Single-residue variants of a minibinder against a response regulator receiver

The target was a response regulator receiver from Bacteroidota.

Target sequence: MPLPKKNFEVLIVDDDDMTVFLHQVYVKENEFHLDPKSFYNGKDAVEYFETYFNASKHYCVLLDINMPILNGWEFMDHIIEKGMNKNVSVIILTSSINTADREKAKHYDLVIDYIEKPLSSDYLSQLKTQDKMKAFF

Starting binder sequence: MTYFERFRSLREQALAAARAKGGRMTEDSKKRFRQYLLVAEVMMRLAAKARREGIDLSELFENIIKSFSKKLREFAAE

Every structure and binding outcome described here came from computation rather than experiment.

1. The I64L variant was predicted to engage the target more strongly than the starting design. In binder helix 3, Leu64 lay against target Phe21 as Ile64 had, while binder Leu60 lost its contact with that ring. Leucine's different branching may have fitted better, although the contacts alone did not explain the gain. This variant became the reference.

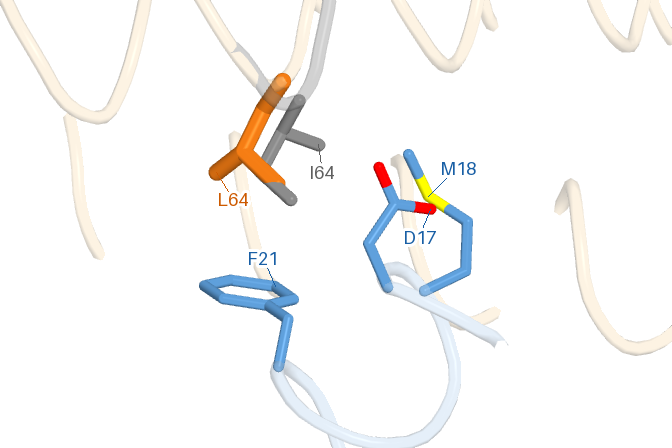
The I64L change near target Asp17, Met18 and Phe21, with the old side chain in gray, the new one in orange and target residues in blue. Only one of the repeated predictions is pictured each time, with dashes for its possible hydrogen bonds; the text counts only contacts that most of the models share.

2. R45M, in helix 2, was a predicted regression from the reference. Arg45 had formed a salt bridge with target Glu29, whereas the uncharged Met45 found no lasting partner. Loss of the charge pair was the likely cost, and Arg45 was kept.

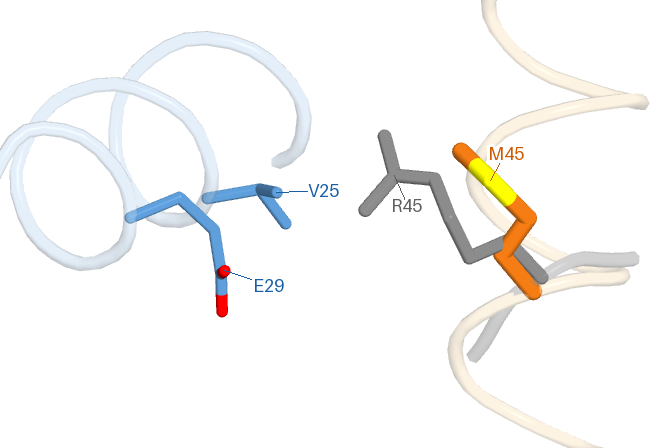
The R45M change beside target Val25 and Glu29.

3. When the binder carried K71Y, its computed affinity fell. Lys71 in helix 3 had paired its charge with target Asp16 and rested against target Met18. Tyr71 sustained neither interaction, and a new contact between binder Leu64 and target Met18 apparently did not compensate. The change was dropped.

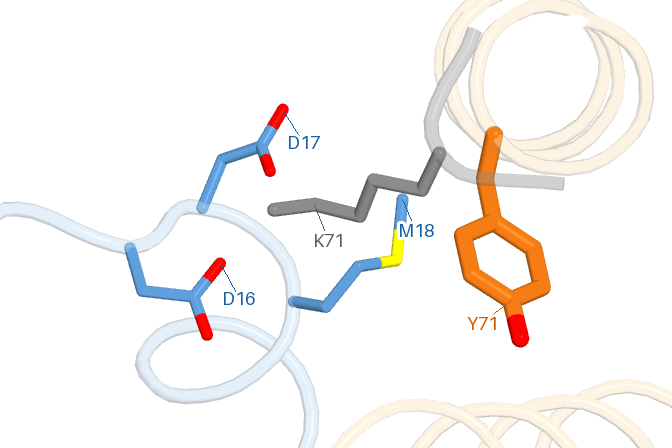
The K71Y change with target Asp16, Asp17 and Met18.

4. The S67E variant's predicted engagement faded sharply. Ser67 in helix 3 had been hydrogen-bonded to target Asp17, but with Glu67 the binder could not be placed reliably. A longer, negatively charged side chain may have been repelled by that aspartate. Ser67 stayed.

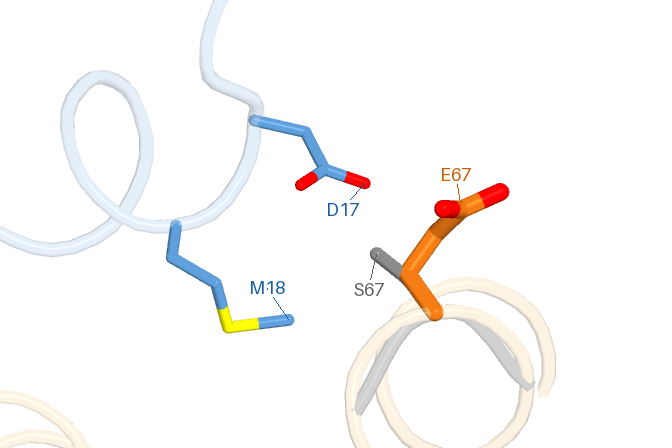
The S67E variant laid onto the earlier design's pose, near target Asp17 and Met18.

5. R45D was computed to be a step back from the reference and was set aside. Asp45 lost the salt bridge to target Glu29 and made no persistent contact in its place. Together with the methionine result, this suggested that the position needed a positive charge able to reach the glutamate.

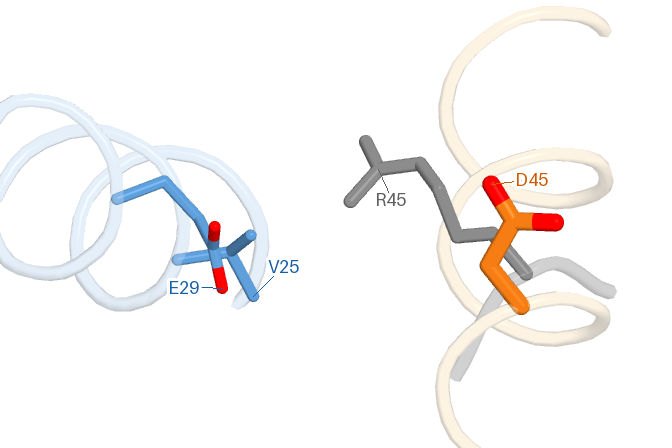
The R45D change beside target Val25 and Glu29.

6. With L64W, the binder's expected affinity dropped steeply. Leu64 had sat against target Phe21, whereas the tryptophan variant gave no dependable binding arrangement. The large indole ring probably did not fit the space that leucine occupied, and the reference was unchanged.

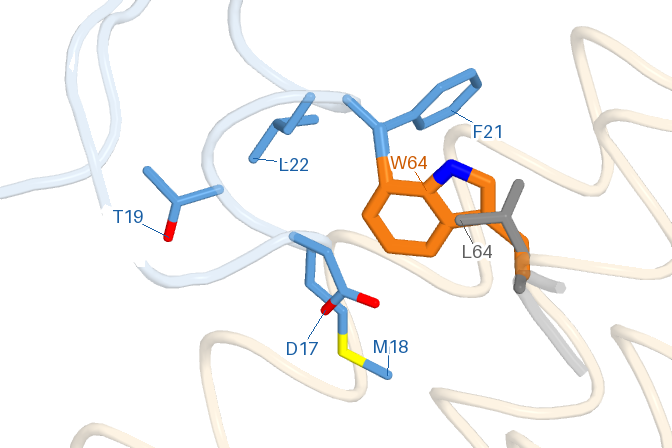
The L64W change among target Asp17, Met18, Thr19, Phe21 and Leu22.

7. The L64Y variant's modelled engagement was also much weaker. Its position on the target was uncertain, so no counterpart to the contact between Leu64 and target Phe21 could be assigned. A second poor result with an aromatic residue supported the idea that room here was limited. Leu64 was retained.

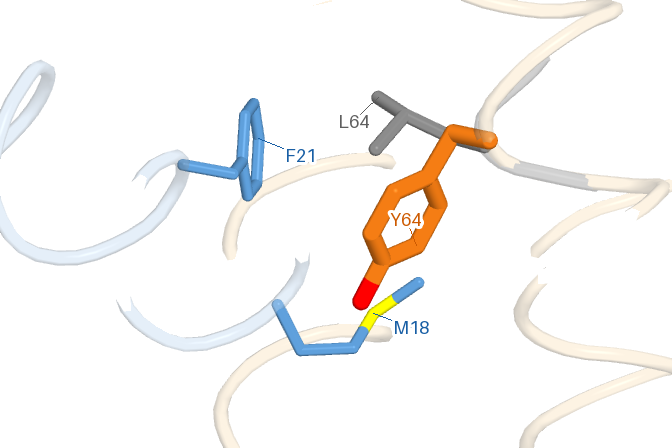
The L64Y variant superimposed on the earlier design's pose, with target Met18 and Phe21.

8. V42Y was a large predicted regression and was not adopted. Val42 in helix 2 had touched target Phe21, Leu22 and Val25. Tyr42 kept Phe21 and Val25, left Leu22, and reached target Glu29, to which it formed a hydrogen bond. Meanwhile, binder Arg45 lost its salt bridge to that glutamate and binder Leu46 lost contact with target Phe21, suggesting that the bulky ring displaced its neighbours.

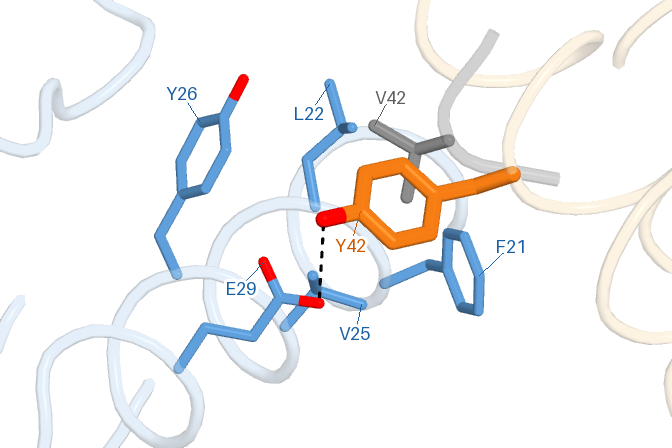
The V42Y change with target Phe21, Leu22, Val25, Tyr26 and Glu29.

9. When the binder carried V39D, its predicted affinity fell greatly. In the reference, Val39 of helix 2 nestled among target Met18, Phe21 and Leu22. The aspartate variant yielded no trustworthy model of the complex, plausibly because burying a charge among nonpolar side chains is costly. Val39 was kept.

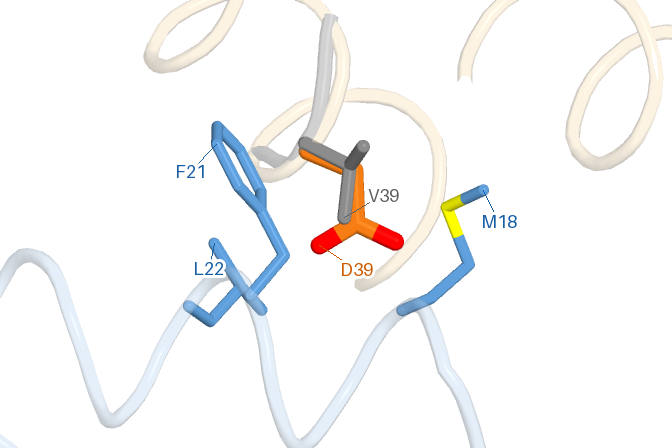
The V39D variant laid onto the earlier design's pose, with target Met18, Phe21 and Leu22.

10. The F68H variant's computed engagement weakened. His68 in helix 3 touched target Met18 as Phe68 had, and binder Lys71 gained a salt bridge to target Asp17. The smaller, more polar ring was probably a poorer partner for methionine, outweighing the added charge pair. The change was discarded.

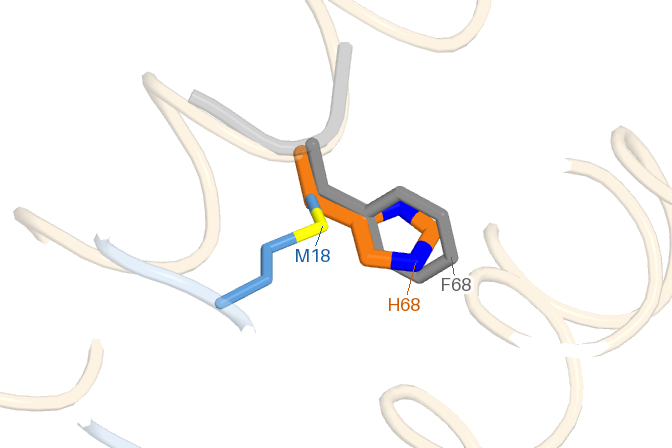
The F68H change next to target Met18.

11. V42L was predicted to fall far behind the reference and was not carried forward. Leu42 preserved valine's contacts with target Phe21 and Val25 but not with Leu22. Because leucine is also nonpolar, its extra length was the more likely problem, consistent with the tyrosine result at this position.

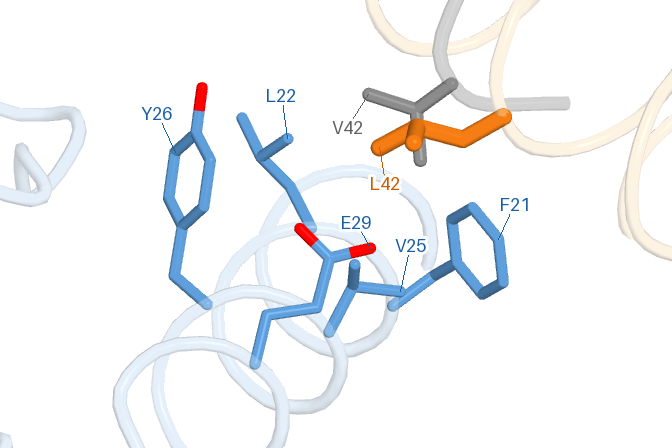
The V42L change among target Phe21, Leu22, Val25, Tyr26 and Glu29.

12. With V42A, the binder's expected affinity rose greatly. Ala42 touched target Phe21 and Val25 and gave up Leu22, just as Leu42 had, so contact partners did not explain the difference. Size offered a plausible reading: a lone methyl group may have let helix 2 settle more comfortably against the target helix. This variant became the reference.

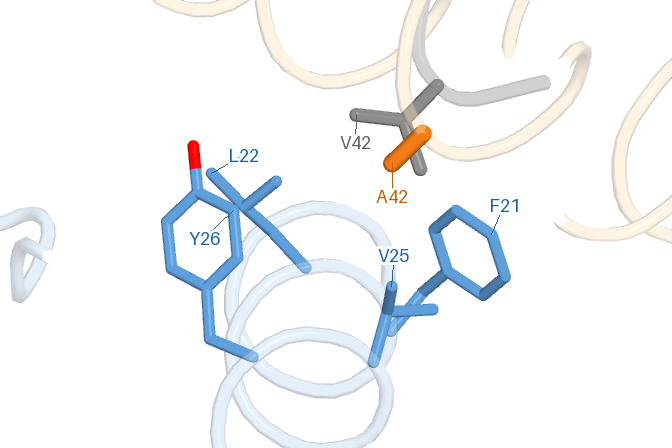
The V42A change among target Phe21, Leu22, Val25 and Tyr26.

13. The L64Q variant's predicted engagement diminished sharply, and Leu64 stayed. Gln64 still met target Phe21. Elsewhere, binder Lys31 gained a hydrogen bond to the backbone of target Ser95, while binder Gln35 gained one to target Asp16 and a contact with target Met18. These additions apparently could not offset replacing a nonpolar side chain with an amide beside the aromatic ring.

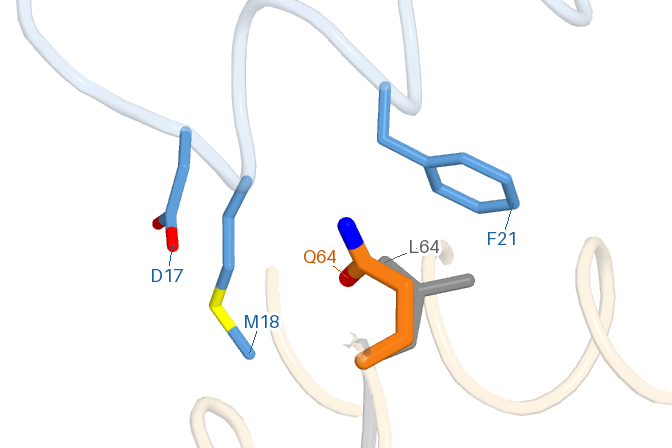
The L64Q change near target Asp17, Met18 and Phe21.

14. Q35L, in helix 2, was a computed improvement on the reference. It exchanged a hydrogen bond to target Thr19 for nonpolar contact with Pro118 in a target loop. Binder Lys31 gained a hydrogen bond to the backbone of target Ser95, while binder Val39 and Ala42 parted from target Leu22 and Phe21, respectively. Leucine seemed well suited to the proline ring, and this variant became the reference.

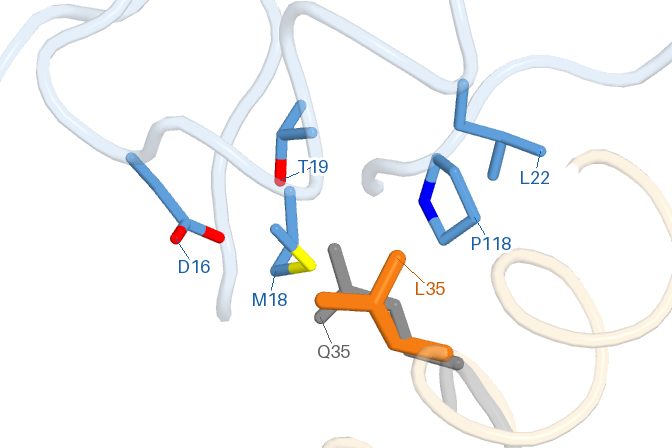
The Q35L change with target Asp16, Met18, Thr19, Leu22 and Pro118.

15. When the binder carried S9A, its modelled affinity held about steady. Neither serine nor alanine at this helix 1 position made sustained contact with the target. Binder Ala42 regained target Phe21 and binder Met43 reached target Met18, without evident benefit. Ser9 was kept.

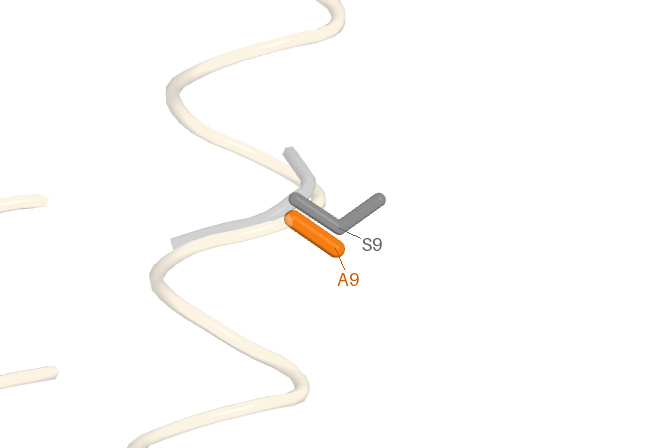
The S9A change, with no target residue near enough to be drawn.

16. The K31R variant's predicted engagement remained much the same. Arg31 in helix 2 kept lysine's hydrogen bond to the backbone of target Ser95 and also leaned against that residue, but lacked the salt bridge to target Glu116. Binder Val39 regained target Leu22. The gains and the loss may have balanced, and Lys31 stayed.

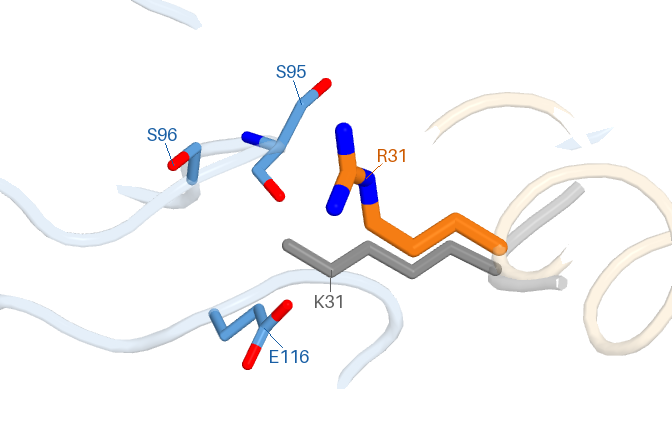
The K31R change beside target Ser95, Ser96 and Glu116.

17. L35W was a major computed regression from the reference. Where Leu35 had touched only target Pro118, Trp35 also spread across target Thr19, Leu22 and Lys117, and binder Val39 and Ala42 recovered target Leu22 and Phe21. However, binder Lys31 lost its hydrogen bond to target Ser95, and binder Lys71 its salt bridge to target Asp17. The large ring may have shifted the binder away from these polar partners. Leu35 was retained.

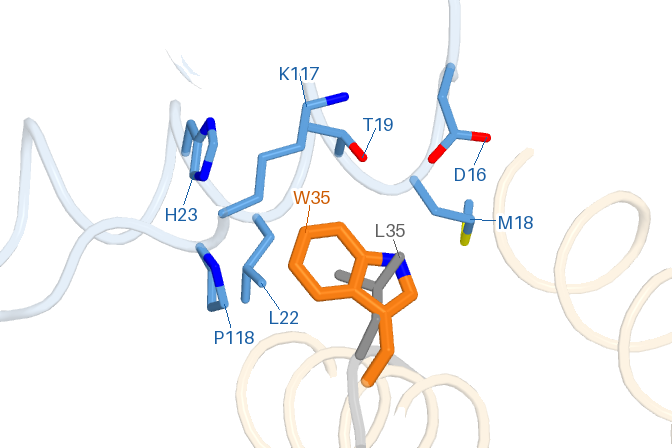
The L35W change with nearby target residues, including Thr19, Leu22, Lys117 and Pro118.

18. With F68Y, the binder's expected affinity was essentially unchanged. Tyr68 lay against target Met18 as phenylalanine had. Set beside the histidine result, this suggested that a six-membered aromatic ring suited the site and that an added hydroxyl was tolerated. The reference kept Phe68.

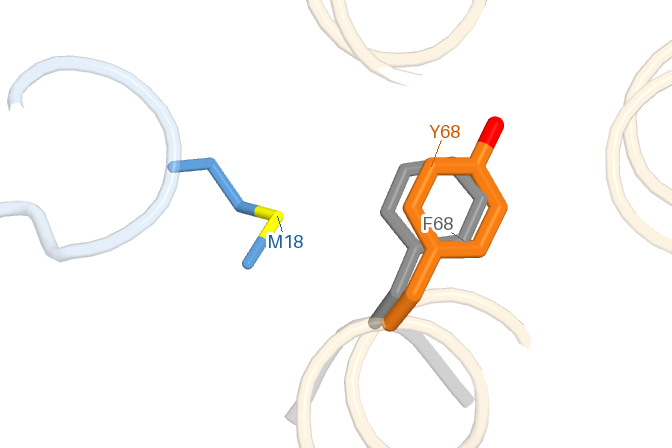
The F68Y change next to target Met18.

19. The S67P variant's modelled engagement stayed about level, and the change was not adopted. Pro67 traded serine's hydrogen bond to target Asp17 for contact with target Met18. That bond therefore appeared replaceable, and the earlier glutamate penalty more likely reflected charge or size.

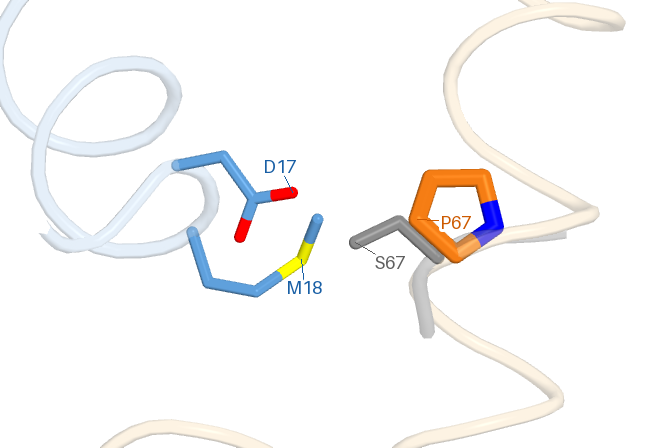
The S67P change near target Asp17 and Met18.

The best design overall combined I64L, V42A and Q35L. It was predicted to bind far better than the starting design, and its interface was modelled with confidence.

Final binder sequence: MTYFERFRSLREQALAAARAKGGRMTEDSKKRFRLYLLVAEAMMRLAAKARREGIDLSELFENLIKSFSKKLREFAAE

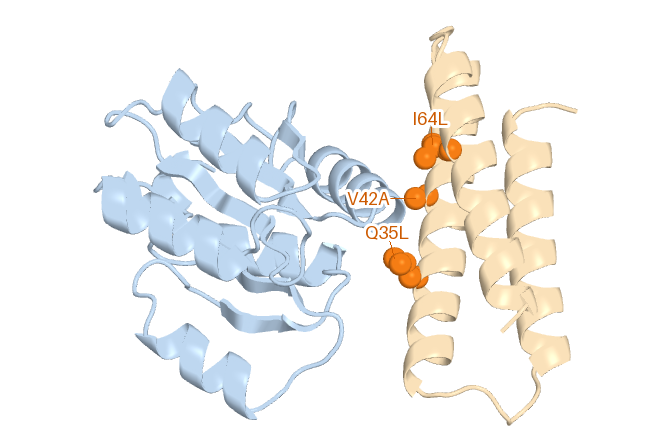
The whole final complex, with the target in pale blue, the binder in pale orange and the side chains that differ from the start as orange spheres.

The predictions favored a closely fitting nonpolar face on binder helices 2 and 3, covering target Met18, Phe21, Leu22 and Val25. Among the residues tried, binder position 42 did best with a small alanine, and positions 64 and 35 with leucine, against target Phe21 and Pro118 respectively. Position 39 favored nonpolar valine over aspartate, and position 68 phenylalanine or tyrosine against target Met18. Binder Leu38, Met43 and Leu46 completed this face but were not varied.

Around that face, the predictions favored positive side chains opposite the target's acidic residues: Arg45 for target Glu29, and Lys71 for target Asp16 and Asp17. Lysine and arginine served about equally at binder position 31, near target Ser95 and Glu116, as did the compact, uncharged serine and proline at 67. The changes to avoid were larger side chains at 42, bulky aromatics at 35 or 64, polar glutamine at 64 or histidine at 68, acidic residues at 39 or 67, and removal of the positive charge at 45 or 71.